# Minibinder variants against an OsmC family peroxiredoxin

The target is an OsmC family peroxiredoxin from Chitinophagaceae.

Target sequence: MTKASIATTKYRVQLDNGRHLFGADEPEEKGGQDTAPAPDELLEASLASCTAITLRMYADRKQWNLEQVEVEVNLERVEGKTVFTRNIILKGNLEEEQKERLLQIAKLCPVSKTLSGTIEIKTSINT

Starting binder sequence: SEEILRRYKRAWTRLVDNGQYAEANKVAAEFVEESRKVTDPEMRQKYKLLLIEIEYNLDERGEYEEARRILVEIQKLQ

In silico complex, binder last:
């Protein structure tokens, strides 16, 4: 569970998941102070980090020589849909088949499956 | 052939989501037999994608011998 709290400071948000404190804000062009990532950038970060971790874990279990993973994610909204563009750079002594497998495994990361599926958001207001 | 793929993917996914792993493994074994019958290159690639998903699930759950057996089947579809 993650809690967000914003008071009157435009537009810094404190985020707390019970173990970590982190933040969000908006860029100056949206009236924020750019002190932390924007909410859409947290979505990008979620997919990017989930992808990197998934590939790291899979390669470790296979004992493949994956030295580093770099993941870039860009979110945009076009023609009534949301598009995440994900680019992956694999560094290490890997065969082509291993790289092809890692590409397919990236698509199976939990955040990829969540974003590709049907989503329901239940909302309530409490005192 | 495409309908067969959809039915196996749906059945396997439901069993995994419910934690019914023994039943999921039986469905995966049946799907392996179906994958050996596919000759169309486009369908072979689609079948391979489901085998990759099955292998990943087994590997993530620590069922390494079963994952290795699926890996062999993936290589046959290349």
């Amino acid at each position: 569970m993650t809690k967000a709290s914003i008071a009157t400071t435009k537009y810094r948000v404190q985020l707390d998941n019970g173990r970590h404190l982190f933040g969000a804000d908006e860029p100056e062009e949206k009236g924020g102070q750019d002190t932390a990532p924007a909410p859409d950038e947290l979505l990008e970060a979620s997919l990017a980090s989930c992808t990197a971790i998934t590939l790291r874990m899979y390669a470790d279990r296979k004992q493949w020589n994956l030295e580093q993973v770099e993941v870039e994610v860009n979110l945009e909204r076009v023609e009534g849909k949301t598009v995440f563009t994900r680019n992956i750079i694999l560094k290490g002594n890997l065969e082509e088949e291993q790289k092809e497998r890692l590409l397919q495994i990236a698509k199976l990361c939990p955040v990829s499956k969540t974003l590709s599926g049907t989503i329901e958001i239940k909302t309530s207001i409490n005192t | 052939s495409e309908e067969i793929l959809r039915r196996y993917k749906r059945a396997w996914t439901r069993l995994v989501d419910n934690g019914q792993y023994a039943e999921a493994n039986k469905v995966a074994a049946e799907f392996v037999e179906e994958s050996r019958k596919v000759t169309d290159p486009e369908m072979r690639q689609k079948y391979k994608l489901l085998l990759i998903e099955i292998e990943y699930n087994l590997d993530e759950r620590g069922e390494y011998e079963e994952a290795r057996r699926i890996l062999v089947e993936i290589q046959k579809l290349q």

Every structure and every effect on binding described here comes from computation, not from experiment.

## 1. Tyr56Met/Asp59Arg

The double swap Tyr56Met/Asp59Arg, in binder helix 3, is predicted to be very damaging. In the starting design, which is the parent sequence for now, Tyr56 lies against target Thr54, Tyr58, Ile105 and Leu108. Binder Asp59 rests on target Tyr58 and Arg61 and forms salt bridges with Arg61 and Lys62. The mutant cannot be placed reliably on the target. Losing the aromatic ring, reversing the charge, or both could be responsible.

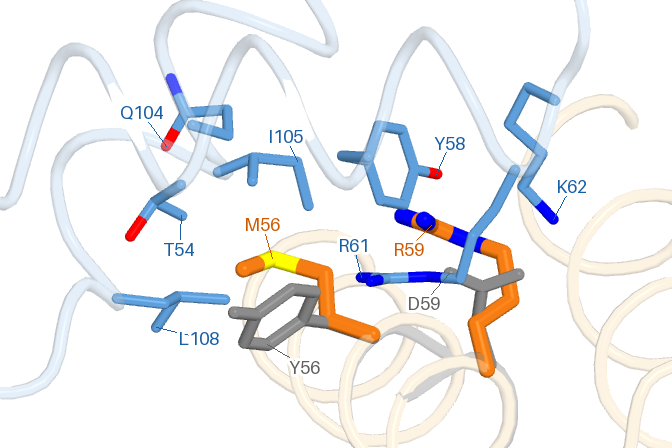
Tyr56Met/Asp59Arg is overlaid on the parent pose, with old side chains gray, new ones orange and target residues, including Tyr58, Arg61, Lys62 and Leu108, blue. Only one of the repeated predictions is pictured each time, with dashes for its possible hydrogen bonds; only those that persist from model to model count as bonds in the text.

## 2. Asp59Lys

With Asp59Lys alone, the binder is predicted to bind far worse, and no dependable pose emerges. Lysine puts a positive charge where aspartate pairs with target Arg61 and Lys62, so attraction plausibly turns into repulsion.

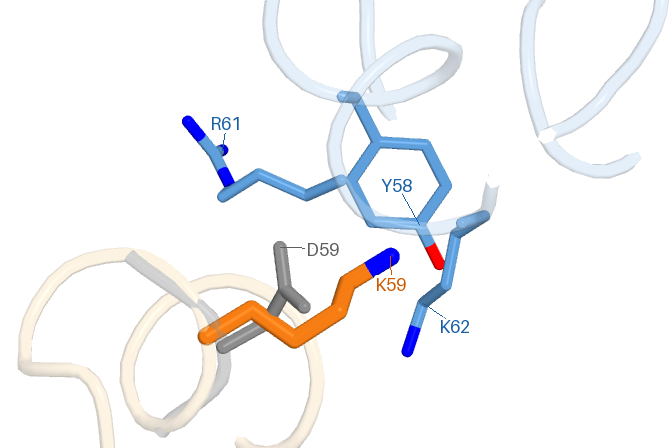
Asp59Lys is overlaid on the parent pose beside target Tyr58, Arg61 and Lys62.

## 3. Glu60Met

One position along helix 3, Glu60Met is predicted to be harmless, though no improvement. Binder Glu60 only grazes target Arg61, and methionine finds no consistent contact in this mutant. The acid seems to contribute little despite its basic neighbour, and the parent sequence stays as it is.

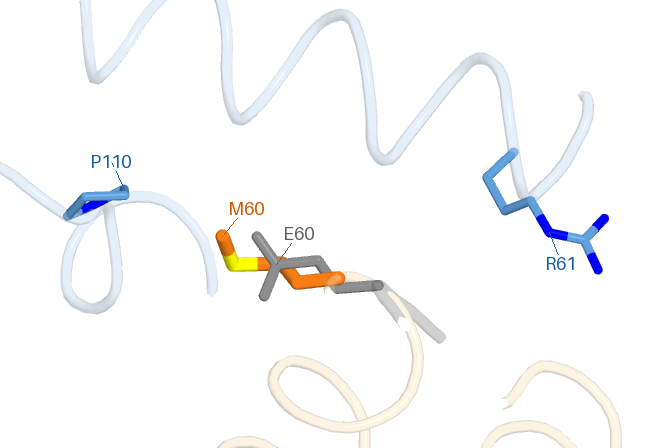
Glu60Met is shown with target Arg61 and Pro110.

## 4. Leu50Phe/Asp59Phe

The helix 3 mutant Leu50Phe/Asp59Phe underperforms badly in silico. Binder Leu50 has no lasting contact with the target, whereas replacing Asp59 removes the charge that pairs with target Arg61 and Lys62. That makes position 59 the likelier cause, but the modelled complex is uncertain and an effect of Phe50 cannot be excluded.

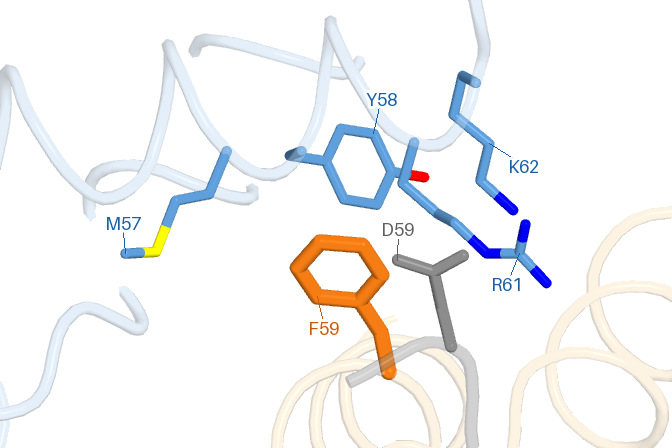
The Asp59Phe swap appears with target Met57, Tyr58, Arg61 and Lys62.

## 5. Asp59Leu

Asp59Leu is far inferior by the score. Leucine branches at the same carbon as aspartate but cannot form its salt bridges with target Arg61 and Lys62. The mutant has no reliable pose, suggesting that a similar shape does not make up for the lost charge in this parent sequence.

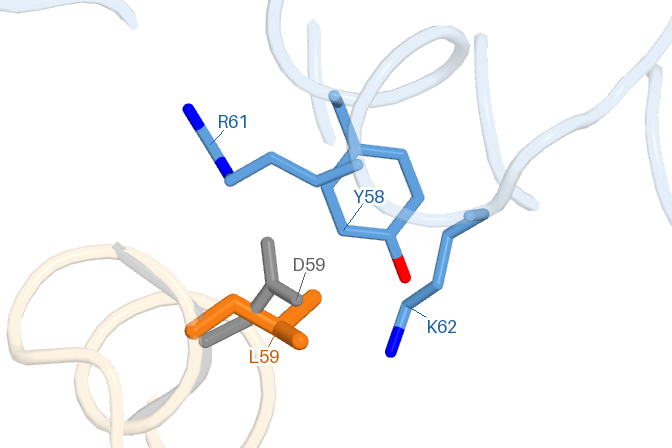
Asp59Leu is laid onto the parent pose near target Tyr58, Arg61 and Lys62.

## 6. Asp59Met

The swap Asp59Met is predicted to be very harmful. Methionine is flexible and could in principle lie along target Tyr58 and Arg61, yet no convincing complex results. In these surroundings, any packing it offers apparently fails to repay the loss of the salt bridges.

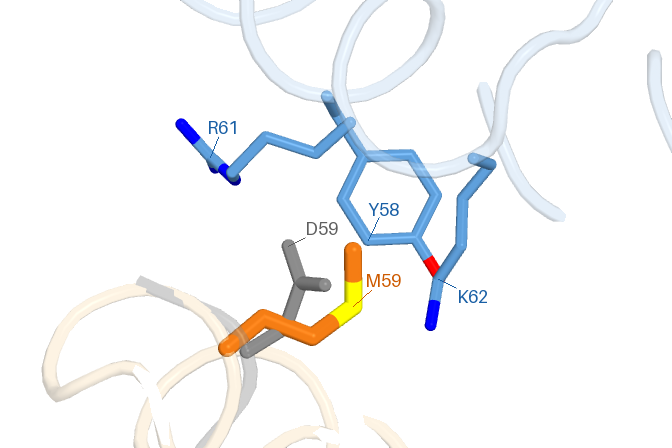
Asp59Met is superimposed on the parent pose with target Tyr58, Arg61 and Lys62.

## 7. Asp59Tyr

A binder carrying Asp59Tyr is predicted to bind much worse. Tyrosine can stack against arginine, but the pose is too uncertain to show this happening at target Arg61. The missing charge and the bulky ring may both count against it.

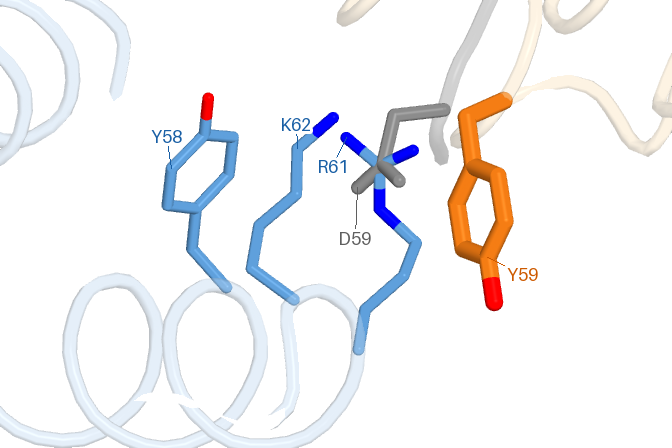
Target Tyr58, Arg61 and Lys62 are drawn around Asp59Tyr.

## 8. Gln78Ile

At the binder's C-terminus, Gln78Ile is predicted to be tolerated, with essentially no change. Gln78, a loop residue, brushes target Glu97, and isoleucine settles against it. A hydrocarbon side chain offers little to a carboxylate, which may be why the closer contact earns nothing. The swap is not kept.

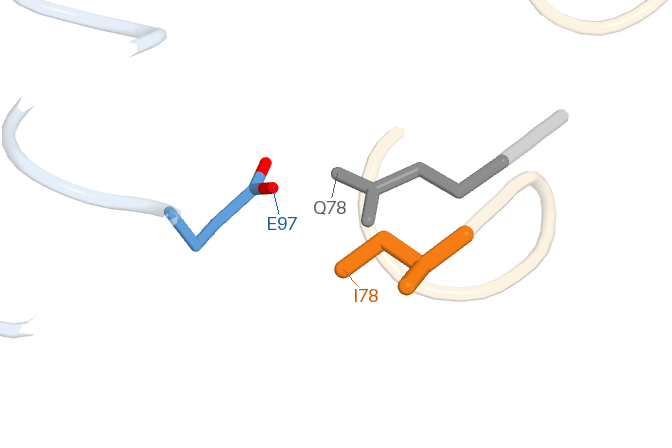
Gln78Ile is shown beside target Glu97.

## 9. Leu71Gln

Leu71Gln, in binder helix 4, is predicted to be helpful. Leucine scarcely reaches target Arg101, while glutamine forms a hydrogen bond with it. The same arginine also gains a salt bridge with binder Glu55 and packing from binder Ile74. A polar partner at position 71 may help hold this long, charged side chain where other binder residues can engage it. This mutant becomes the parent sequence.

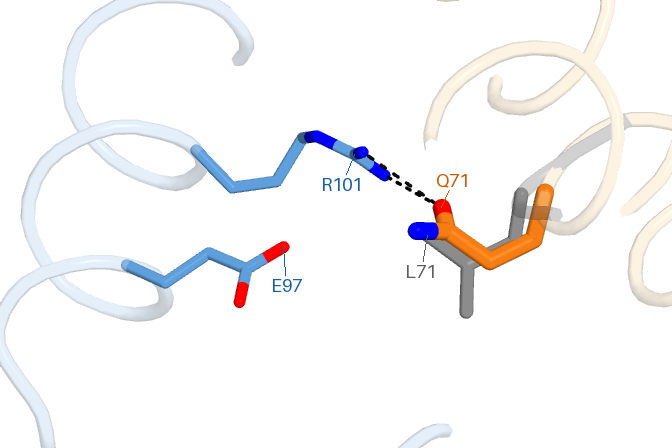
Leu71Gln is shown with target Glu97 and Arg101.

## 10. Asp59Val/Glu60Met

The helix 3 mutant Asp59Val/Glu60Met outperforms the new parent sequence in silico. Val59 gives up the salt bridges to target Arg61 and Lys62 and sits against Tyr58 and Arg61. Where binder Glu60 only skimmed Arg61, Met60 lies on target Met57 and Arg61 and makes a backbone hydrogen bond with the latter. Elsewhere, binder Gln78 loses a hydrogen bond to target Glu97.

Arginine has a hydrocarbon stem, so a continuous nonpolar patch plausibly substitutes for charge pairing here. Neither swap can take sole credit, since Glu60Met alone is neutral in the starting design and Asp59Val is untested alone. Both are carried forward.

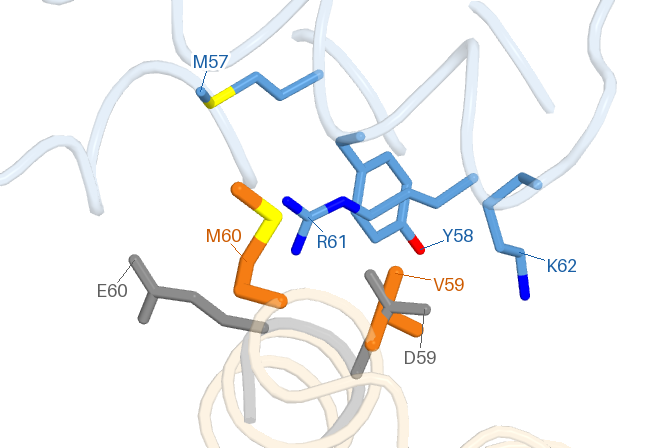
Asp59Val/Glu60Met appears with target Met57, Tyr58, Arg61 and Lys62.

## 11. Val59Met

Val59Met is predicted to be harmless, leaving the binder about level with the parent sequence. Methionine keeps valine's contacts with target Tyr58 and Arg61, extends to Lys62 and shows a backbone hydrogen bond with Arg61. Valine is retained.

Compare mutant 6, where the same residue is predicted to be very harmful. The binder now has Met60 and Gln71, so what position 59 accepts appears to depend on one or both of them.

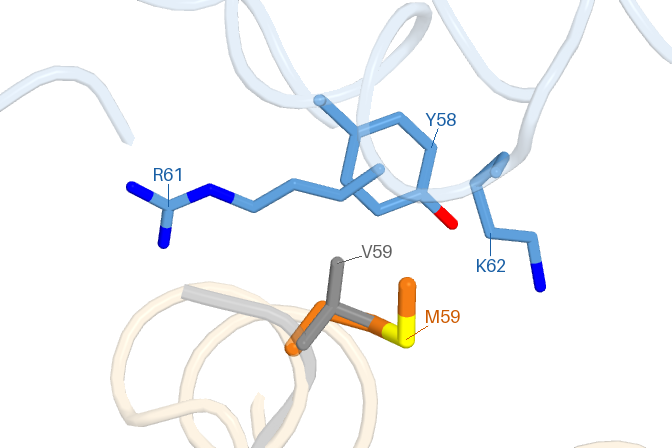
Val59Met is drawn with target Tyr58, Arg61 and Lys62.

## 12. Val59Trp

By the score, Val59Trp is greatly inferior. Valine fits against target Tyr58 and Arg61, but the tryptophan mutant yields no trustworthy pose. Since flexible methionine is accommodated, the large, rigid indole probably exceeds the available room.

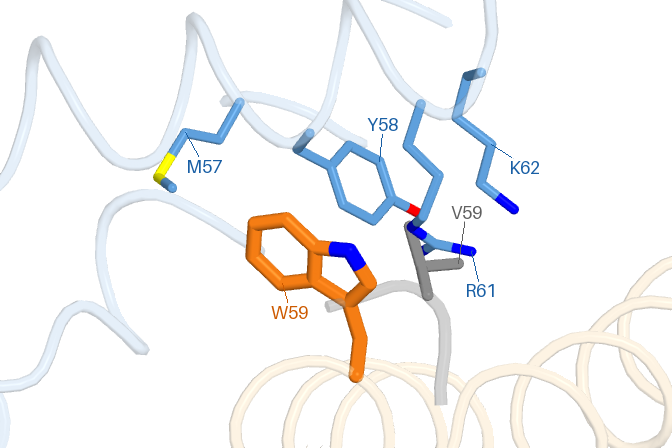
Val59Trp is shown with target Met57, Tyr58, Arg61 and Lys62.

## 13. Asp17Thr

Asp17Thr, in binder helix 1, is predicted to be neutral. Neither aspartate nor threonine holds a steady contact with the target, consistent with a position that plays little part in recognition. The parent sequence keeps Asp17.

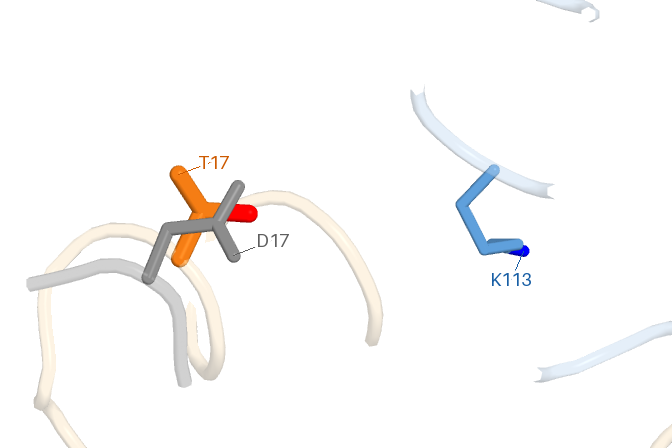
Asp17Thr is shown with target Lys113.

## 14. Gln71Leu

Restoring the original helix 4 residue with Gln71Leu is predicted to be harmful. The hydrogen bond to target Arg101 disappears, and leucine makes only glancing contact with Lys62 and Arg101. This agrees with mutant 9 and suggests that the preference for a polar residue survives the changes in helix 3.

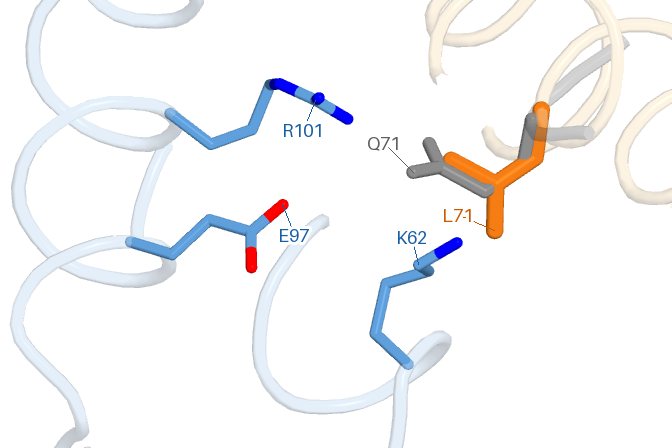
Gln71Leu appears with target Lys62, Glu97 and Arg101.

## 15. Glu55Ala

The helix 3 swap Glu55Ala is predicted to be severely damaging. Binder Glu55 packs against target Tyr58, hydrogen-bonds to it, and forms salt bridges with target Lys62 and Arg101. Alanine has neither the reach nor the charge for this, and the mutant cannot be positioned with confidence. Glu55 therefore looks like an anchor linking separate helical stretches of the target.

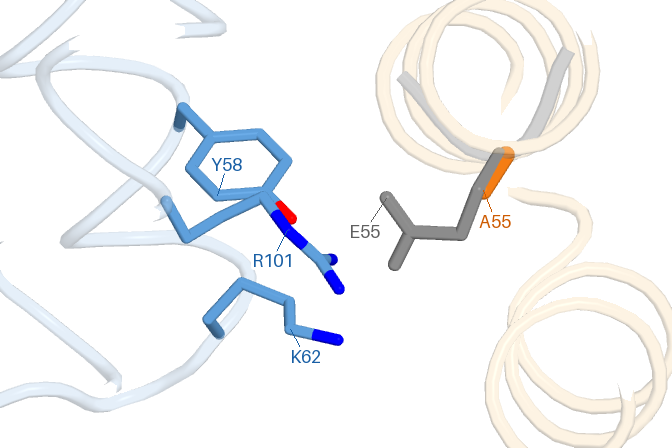
Glu55Ala is overlaid on the parent pose with target Tyr58, Lys62 and Arg101.

## 16. Gln71Glu

With Gln71Glu in helix 4, the binder is predicted to bind better. Glutamate is nearly the same shape as glutamine, but it replaces the hydrogen bond to target Arg101 with salt bridges to Lys62 and Arg101. It also comes near the like charge of target Glu97, a cost that the attractions seem to outweigh. Binder Gln78 regains its hydrogen bond to Glu97. Glu71 joins the parent sequence.

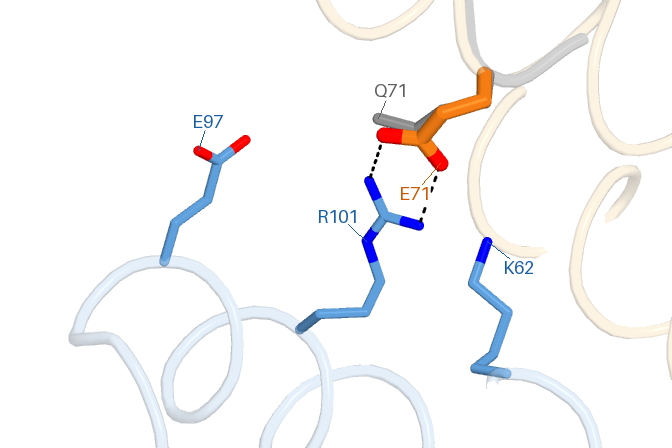
Gln71Glu is drawn with target Lys62, Glu97 and Arg101.

## 17. Glu55Asp

Glu55Asp, in helix 3, is predicted to be tolerated, without gain. The shorter acid loses its packing against target Tyr58 but keeps the hydrogen bond to it and the salt bridges with Lys62 and Arg101. Binder Tyr64 also comes to rest on target Arg61. Set beside the alanine mutant, this suggests that the carboxylate matters more than side-chain length. Glu55 stays.

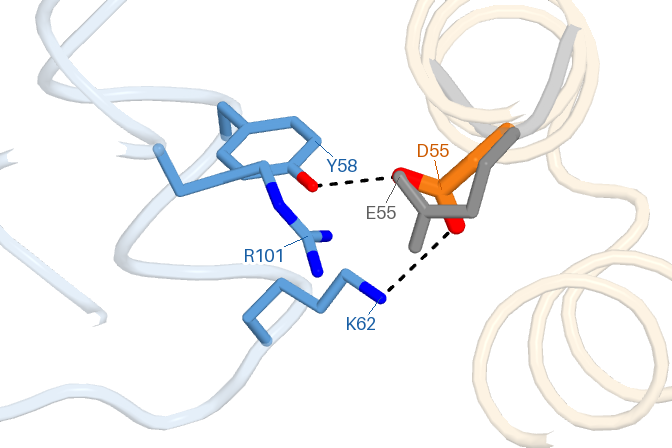
Glu55Asp is shown with target Tyr58, Lys62 and Arg101.

## 18. Val59Asn

The Val59Asn mutant underperforms in silico and is not kept. Asparagine retains the backbone hydrogen bond to target Arg61 that valine makes in this parent sequence, but loses the packing against Tyr58 and Arg61. Binder Ile52 also parts from target Gln104, and binder Met60 loses its backbone hydrogen bond to Arg61. Binder Glu71 no longer sits near target Glu97, which evidently does not compensate. A neutral amide seems a poor match here, offering neither nonpolar packing nor a salt bridge.

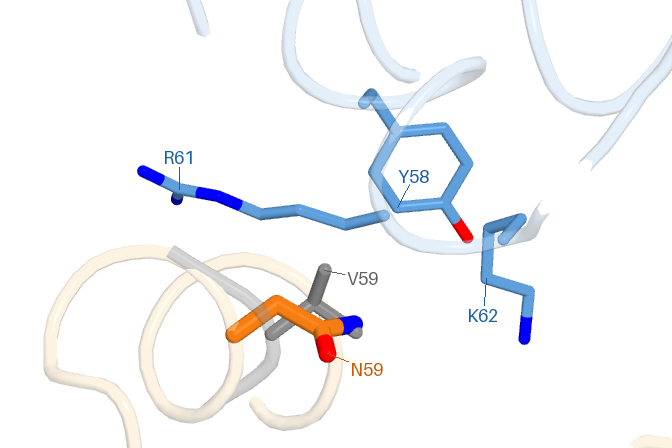
Val59Asn appears with target Tyr58, Arg61 and Lys62.

## The best design and what this target wants

The best design is mutant 16, which carries Asp59Val/Glu60Met/Leu71Glu relative to the start. It is predicted to bind far better than the starting design, and its interface is modelled with confidence.

Final sequence: SEEILRRYKRAWTRLVDNGQYAEANKVAAEFVEESRKVTDPEMRQKYKLLLIEIEYNLVMRGEYEEARRIEVEIQKLQ

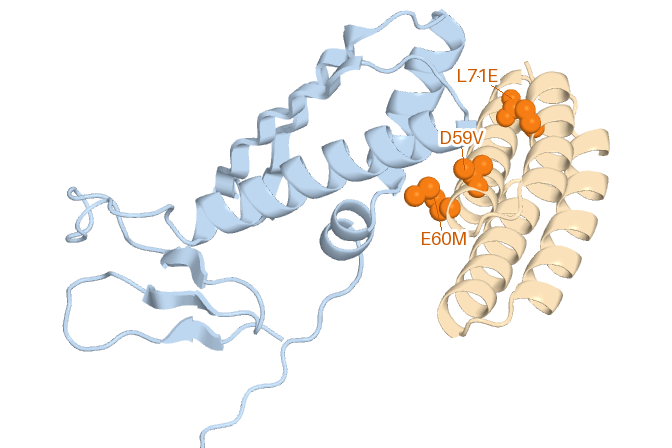
The final complex is shown with the target pale blue, the binder pale orange and the side chains changed by Asp59Val/Glu60Met/Leu71Glu as orange spheres.

The predictions favor acidic side chains facing target Lys62 and Arg101. Binder position 55 takes glutamate or aspartate, either of which also hydrogen-bonds to target Tyr58. At binder position 71, glutamate ranks above glutamine, and glutamine above leucine.

Against target Met57, Tyr58 and Arg61, they favor moderately sized nonpolar residues: valine or methionine at binder position 59, together with Met60. In the starting design every tested replacement of Asp59 fares much worse, so this preference depends on context.

The rest of the modelled interface is less well tested. On binder helix 3, Tyr56 covers target Thr54, Tyr58, Ile105 and Leu108, Leu49 and Ile52 meet target Gln104, and Glu53 pairs with target Lys113. Further along the binder, Ile74 rests on target Arg101, while Gln75 and Gln78 hydrogen-bond to target Glu97.

The predictions argue against removing the acid at binder position 55, returning to leucine at 71, or placing a positive charge, a bulky aromatic ring or asparagine at 59.